Substitutions in a minibinder against a thioredoxin family protein

The target is a thioredoxin family protein from Gammaproteobacteria.

Target sequence: MNKYNLYGSEGCHLCEQALALCLAVLPREQLTEIDIIEQDSVAHETQTLVELYGVHIPVLEKLAQDSSKNIKLFWPFTQAQVEQLSL

Starting binder sequence: NEEIEMAKILPEIKKIKVEFLKEKGIKKKEIKKYIPKTAEFRQKLLDFLEERLRRGEKDVTLKELLEDLKKKMIEKLSEAQRELFDFMERVLN

Predicted structure:
């Protein structure tokens, strides 16, 4: 089963647009919003989420069983790209 | 075509934003001030790019996009966005 992370930040209007776009395509229960500032988890052993995504938000990540096969969409992305990702 | 022109501009914007955030010594607390505002700033530049491309222009430079932003919305920039604008002008001149 595929899961999705949408990386963003509070106060980011583009992130609100990205969320609406993703929810038009993806099942709500499969999409997790992650605030890169408030959720100080290490996305990789050596980097914070801010270091990894701070200049890229909003970012949509499709999670695979093997994390090396995760697929990321960096803004700007379209509803069509999200649809393609979900296939 | 728009995909080719976007592929030239977007990496340049992102590189300059990385240097800007490093110069600010962004700590977790301070980053709330910059991250969402600089994302909006990036989108404003991309909107100007799309407008120029729709008019048939090619090889649009980041310097031209900054001029568009300066002429049309400099008074509407937040403090964080103005700091990034000033930084980009320094780097590009």
């Amino acid at each position: 089963m595929n899961k999705y992370n949408l990386y963003g930040s509070e106060g980011c209007h583009l992130c609100e647009q990205a969320l609406a776009l993703c929810l038009a395509v993806l099942p709500r229960e499969q999409l997790t919003e992650i605030d890169i500032i408030e959720q100080d988890s290490v996305a990789h052993e050596t980097q914070t989420l801010v270091e990894l995504y701070g200049v890229h938000i909003p970012v949509l990540e499709k999670l695979a069983q093997d994390s090396s096969k995760n697929i990321k969409l960096f803004w700007p992305f379209t509803q069509a790209q999200v649809e393609q990702l979900s296939l | 075509n728009e995909e080719i022109e976007m592929a030239k501009i977007l990496p340049e914007i992102k590189k300059i934003k990385v240097e800007f955030l490093k110069e600010k010594g962004i700590k977790k607390k301070e980053i709330k001030k910059y991250i969402p505002k600089t994302a909006e700033f990036r989108q404003k530049l991309l909107d100007f790019l799309e407008e120029r491309l729709r008019r048939g222009e090619k090889d649009v430079t980041l310097k031209e996009l900054l001029e568009d932003l300066k002429k049309k919305m400099i008074e509407k920039l937040s403090e964080a966005q103005r700091e990034l604008f000033d930084f980009m002008e320094r780097v590009l001149n």

All structures and binding outcomes here are computed predictions, not measurements.

1. What happens with arginine in place of both Lys14 and Ile35, on the binder's first and second helices? The modelled interaction gets weaker, so the starting design remains the baseline. There, Lys14 hydrogen-bonds to target His56, and Ile35 rests against target Gly54 and Ile57. The variant has no reliable pose; a charge may suit the nonpolar site at 35 poorly, but either substitution could be responsible.

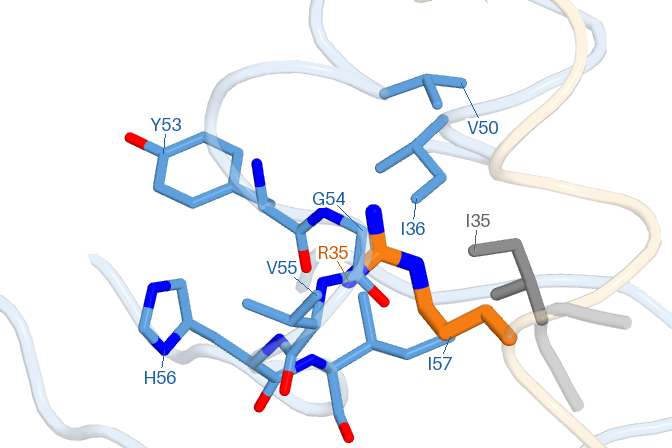
Arginine in place of Ile35, overlaid on the baseline pose near target Gly54 and Ile57, with the old side chain gray, the new one orange and target residues blue. Throughout, dashed lines are the polar contacts of just the one model drawn; the description keeps to bonds found in a majority of the models.

2. How does asparagine fare in place of Lys32, on the second helix? It weakens the modelled interaction. Lys32 lies along target Ile37, which the shorter asparagine may struggle to cover, although its placement is uncertain.

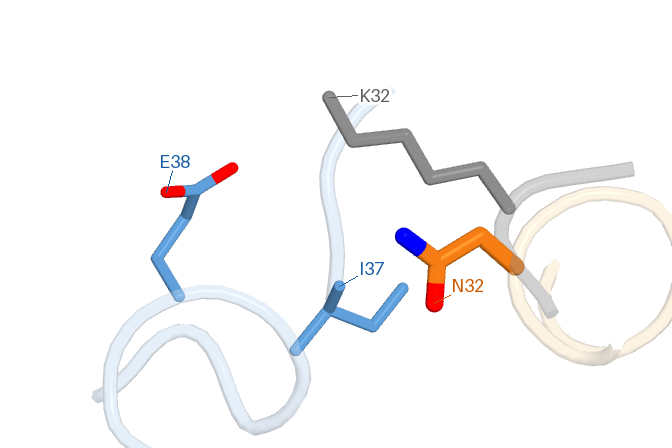
Asparagine in place of Lys32, with target Ile37 and Glu38.

3. What about leucine in place of Ile31, on the second helix, with alanine in place of Lys72, on the third? Predicted binding is weaker. Ile31 touches target Ile37 and Val50, while Lys72 has no lasting target contact. Leucine's different branching might fit poorly, but the variant's pose is unsettled and an indirect effect from position 72 remains possible.

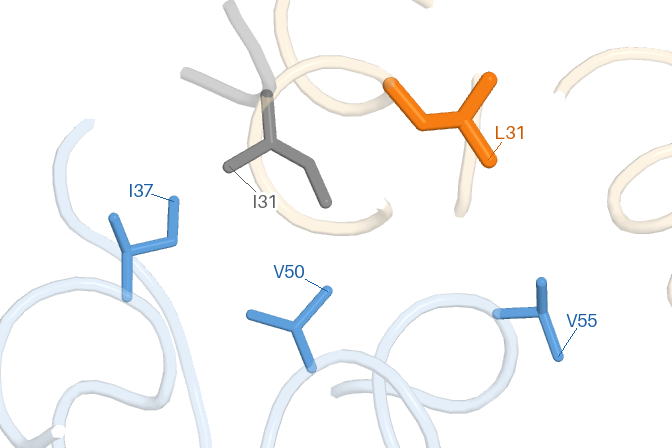
Leucine in place of Ile31, overlaid on the baseline pose, with target Ile37, Val50 and Val55.

4. What follows from histidine in place of Pro36 and phenylalanine in place of Ala39, both on the second helix? The modelled interaction weakens. Pro36 sits against the target loop at Gly11 and Cys12, and Ala39 grazes target Leu14 and Ile57. Larger rings could crowd this close approach, though no dependable structure confirms it.

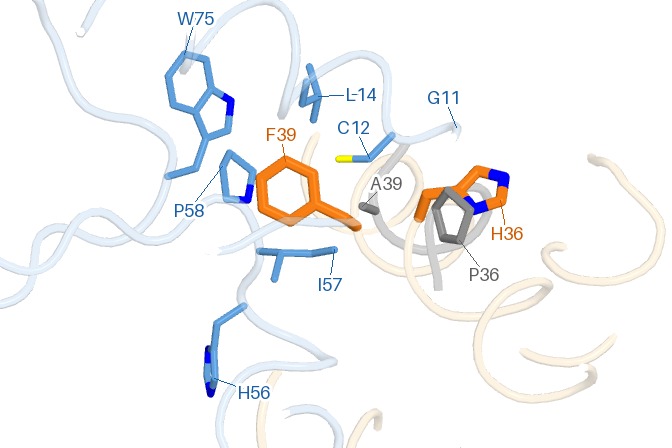
Histidine in place of Pro36 and phenylalanine in place of Ala39, with target Gly11, Cys12, Leu14 and Ile57.

5. How does the binder respond to methionine in place of Val18, on the first helix, and histidine in place of Ile35? Its predicted hold on the target is weaker. Val18 meets target Val55, and Ile35 covers target Gly54 and Ile57. The new contacts are unclear, but a polar ring may be a poor replacement for isoleucine's hydrocarbon surface.

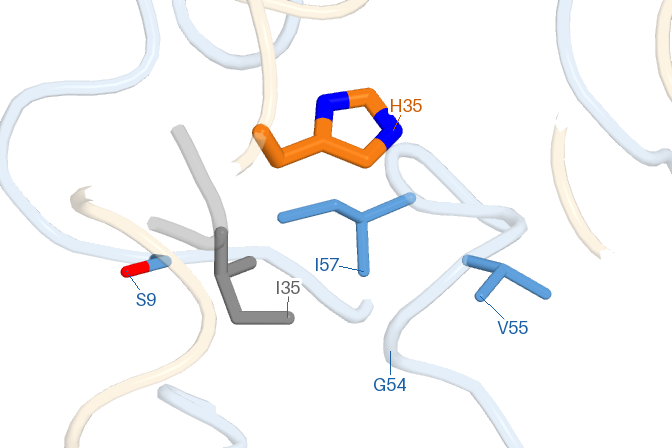
Histidine in place of Ile35, overlaid on the baseline pose, with target Ser9, Gly54, Val55 and Ile57.

6. What does histidine do in place of Gln43, on the second helix? The result is a weaker modelled interaction. Gln43 leans on target Leu14 and hydrogen-bonds to target Trp75. Histidine cannot be placed with confidence; its rigid ring may be unable to serve both partners as flexible glutamine does.

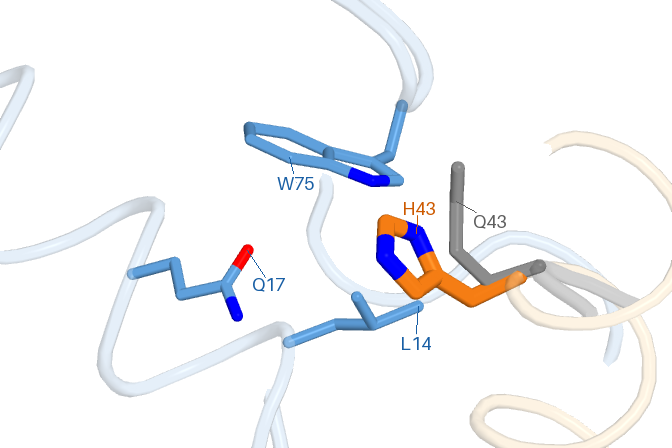
Histidine in place of Gln43, with target Leu14, Gln17 and Trp75.

7. What comes of histidine in place of Lys17, on the first helix, and glutamate in place of Ile35? Computed binding weakens. Lys17 lies against target Val55 and hydrogen-bonds to its backbone, a reach histidine may lack. Glutamate could also be costly to bury beside target Gly54 and Ile57. The pose is unresolved, and the effects cannot be separated.

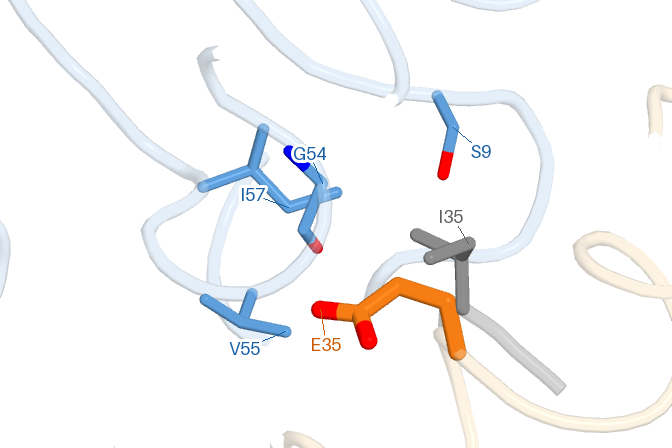
Glutamate in place of Ile35, with target Ser9, Gly54, Val55 and Ile57.

8. Does methionine in place of Leu21, on the first helix, make a difference? Yes, the modelled interaction gets weaker. Leu21 only brushes target Val55 and the variant has no trustworthy pose, so the contacts leave this unexplained.

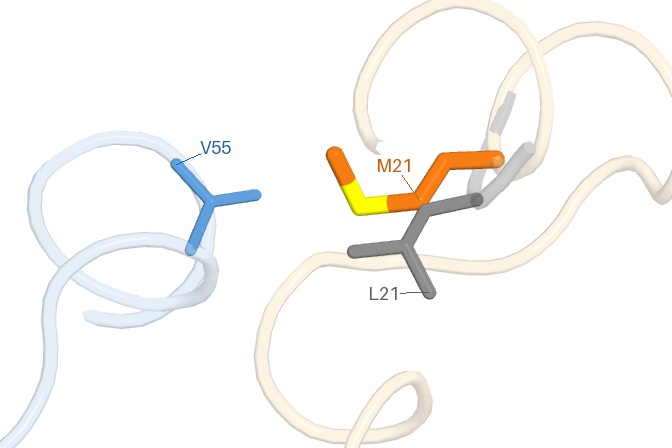
Methionine in place of Leu21, overlaid on the baseline pose, with target Val55.

9. What about leucine in place of Ile26, in the loop between the first two helices? The modelled interaction gets stronger, and Leu26 joins the baseline. Neither side chain keeps a steady contact with the target in this comparison, so contacts do not explain the gain. Moving the branch away from the backbone may help the loop position the helices.

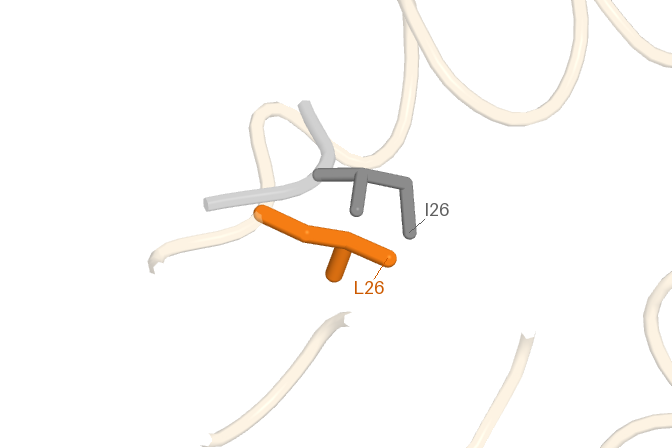
Leucine in place of Ile26, with no target residue near enough to draw.

10. What is the effect of arginine in place of Lys14 with tyrosine in place of Pro36? Predicted binding becomes far weaker. Lys14 touches target Val55 and hydrogen-bonds to His56, while Pro36 fits against target Gly11 and Cys12. Tyrosine may be too bulky for that loop, but the pose is uncertain and arginine may share the blame.

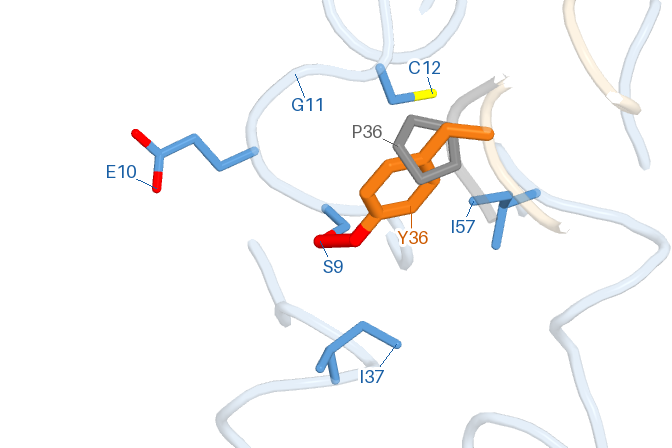
Tyrosine in place of Pro36, with target Ser9, Glu10, Gly11 and Cys12.

11. How does phenylalanine fare in place of Leu21? It makes the modelled interaction far weaker. Leucine's light touch on target Val55 says little about why, and the variant cannot be placed reliably. Since methionine also loses ground, leucine's particular shape may matter, perhaps for the binder's own packing.

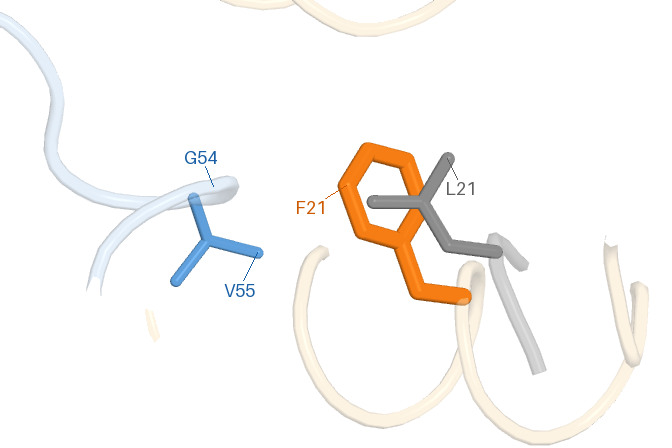
Phenylalanine in place of Leu21, with target Gly54 and Val55.

12. What happens with threonine in place of Lys32 and asparagine in place of Glu40, both on the second helix? Modelled binding weakens sharply. In this baseline, Lys32 forms salt bridges with target Glu10 and Glu38 and covers Ile37, while Glu40 skims target Gly11 and His13. Short, uncharged threonine cannot make salt bridges, which may contribute, but the new contacts are unknown and neither substitution is tested alone.

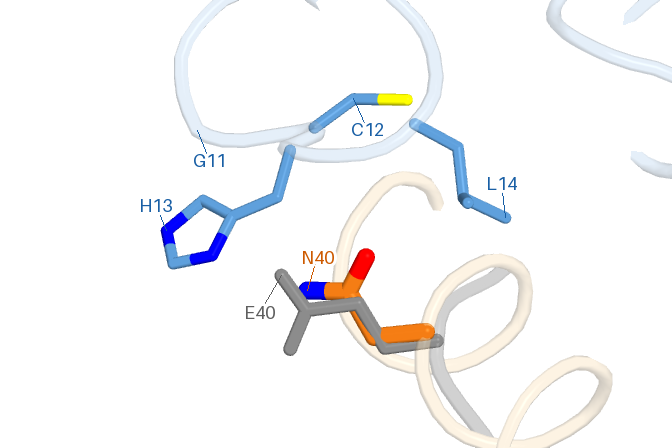
Asparagine in place of Glu40, with target Gly11, Cys12, His13 and Leu14.

13. What follows from glutamate in place of Lys17 and alanine in place of Ile31? The modelled interaction gets far stronger, and both enter the baseline. Lys17 rests on target Val55, whereas Glu17 hardly reaches it. Ala31 keeps isoleucine's contact with target Ile37 but gives up Val50. These reduced contacts do not explain the gain. A small residue at 31 may let the helix settle more comfortably, consistent with the leucine variant's loss, though neither substitution can take sole credit.

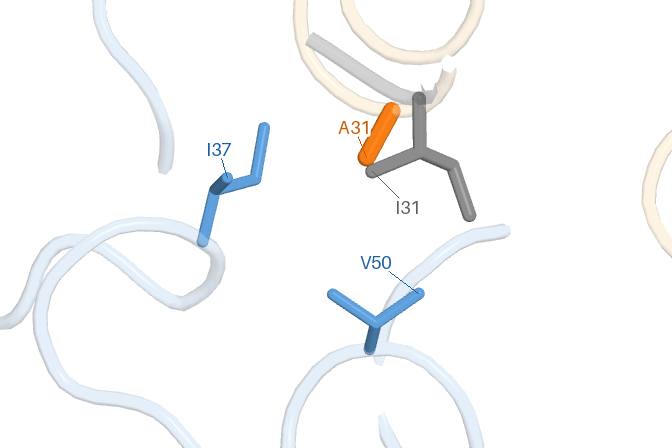
Alanine in place of Ile31, with target Ile37 and Val50.

14. What about arginine in place of Leu10 and phenylalanine in place of Glu17, both on the first helix? Together they weaken predicted binding. Leu10 only grazes target Trp75 and Pro76, whereas Arg10 hydrogen-bonds to the Trp75 backbone, and Phe17 makes fuller contact with target Val55 than glutamate does. However, binder Lys14 loses its contact with target Val55 and its hydrogen bond to His56. That disturbance may outweigh the additions.

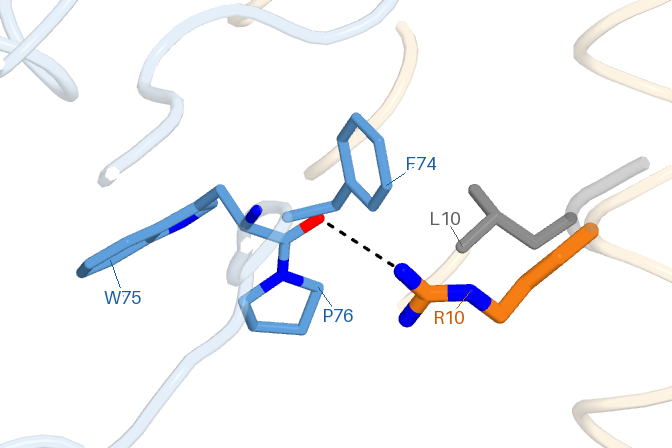
Arginine in place of Leu10, with target Phe74, Trp75 and Pro76.

15. What comes of asparagine in place of Lys14 and lysine in place of Glu17? The modelled interaction strengthens, making this variant the baseline. Asn14 stays against target Val55 but lets go of His56, while the restored Lys17 lies on Val55 and hydrogen-bonds to its backbone. Elsewhere, binder Leu10, Leu21 and Ile35 gain contact with target Pro76, Val55 and Ile36, respectively, and binder Lys28 leaves target Ile37. The pair may seat the binder more snugly, with each one's share unknown.

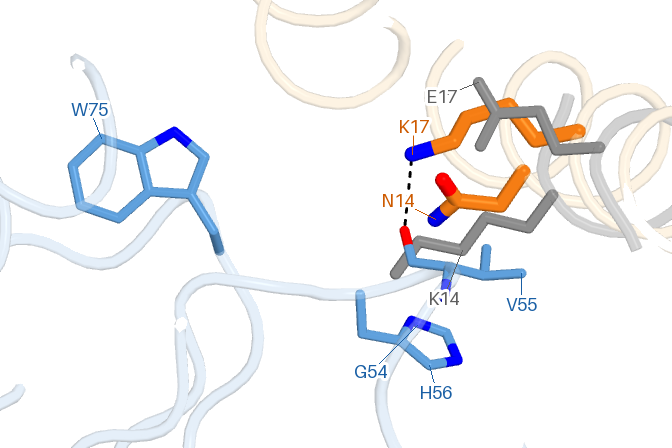
Asparagine in place of Lys14 and lysine in place of Glu17, with target Gly54, Val55, His56 and Trp75.

16. What does phenylalanine do in place of Gln43? Computed binding is far weaker. The ring touches target Leu14, Trp75 and Pro76 but cannot keep glutamine's hydrogen bond to Trp75. Binder Leu10 and Ile35 also part from target Pro76 and Ile36, and binder Glu40 loses its hydrogen bond to the target's His13 backbone. Such scattered losses suggest that the ring shifts the binder on the target.

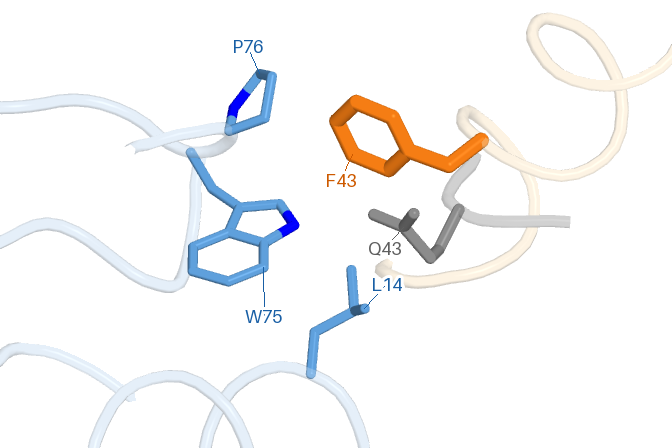
Phenylalanine in place of Gln43, with target Leu14, Trp75 and Pro76.

17. Does alanine in place of Pro36 make a difference? The modelled interaction stays about the same, and the baseline keeps proline. Alanine retains target Cys12 but loses Gly11, while binder Lys28 and Ala31 pick up target Ile37 and Val50, perhaps in compensation. Compact size seems to matter more here than proline's ring.

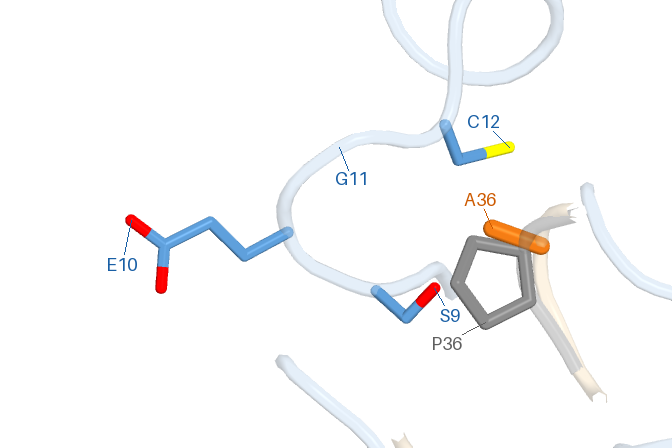
Alanine in place of Pro36, with target Ser9, Glu10, Gly11 and Cys12.

18. How does tyrosine fare in place of Val18? Predicted strength is essentially unchanged, so valine stays. Both side chains rest on target Val55, suggesting there is room for the ring but little use for it. An added hydrogen bond from binder Arg42 to the target's His56 backbone brings no evident benefit.

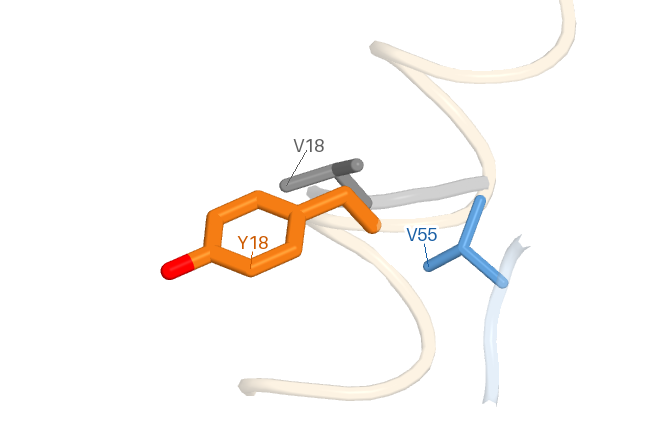
Tyrosine in place of Val18, with target Val55.

19. What is the effect of tyrosine in place of Lys32? The modelled interaction holds about level, and lysine remains in the baseline. Tyrosine still covers target Ile37, and it trades the salt bridge to target Glu38 for packing and a hydrogen bond, while binder Ile35 loses target Ile36. Set beside the asparagine and threonine variants, this suggests that reach and a polar tip matter more than charge.

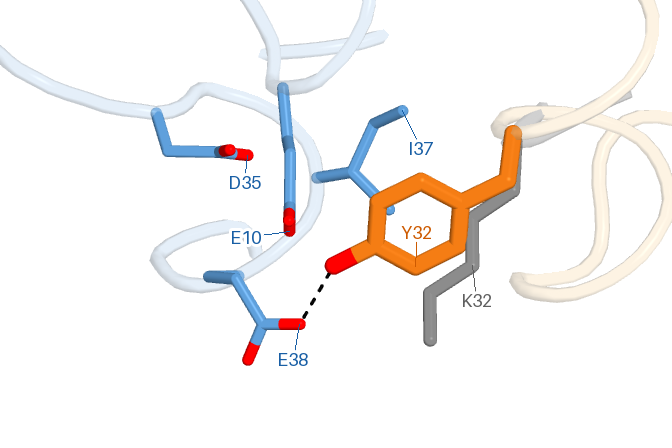
Tyrosine in place of Lys32, with target Glu10, Asp35, Ile37 and Glu38.

The best design overall is variant 15, whose modelled interaction is far stronger than the starting design's. It carries asparagine in place of Lys14, leucine in place of Ile26 and alanine in place of Ile31. Its interface is predicted with confidence, and in it Leu26 touches target Val50.

Final binder sequence: NEEIEMAKILPEINKIKVEFLKEKGLKKKEAKKYIPKTAEFRQKLLDFLEERLRRGEKDVTLKELLEDLKKKMIEKLSEAQRELFDFMERVLN

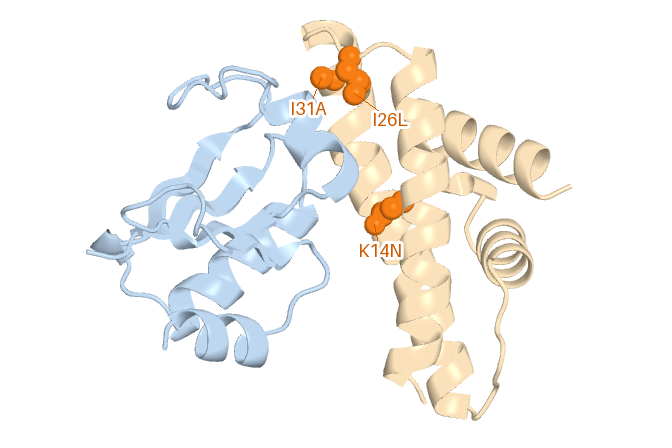
The whole final complex, with the target pale blue, the binder pale orange and side chains that differ from the start as orange spheres.

Against this target, the predictions favor a second helix that combines close nonpolar packing with well-placed polar groups. Binder Ile35 covers target Ile36, Val50, Gly54 and Ile57, flanked by a small residue at 31 and proline or alanine at 36. A long, polar-tipped side chain at 32 spans target Ile37 and Glu38, and glutamine at 43 hydrogen-bonds to target Trp75. Binder Glu40 bonds to the backbone of target His13. Three binder residues that are never varied also take part: Lys28 pairs with target Glu38, Arg42 bonds to the backbone of target Val55 and Ile57, and Leu46 rests on target Pro76.

On the first helix, the predictions favor Leu10 against target Pro76, and Asn14, Lys17, Leu21 and valine or tyrosine at 18 around target Val55, followed by leucine at 26 in the loop. They disfavor histidine or phenylalanine at 43, methionine or phenylalanine at 21, and short polar side chains at 32. Charged or polar residues at 35 and large rings at 36 also look best avoided, though that evidence comes only from paired substitutions.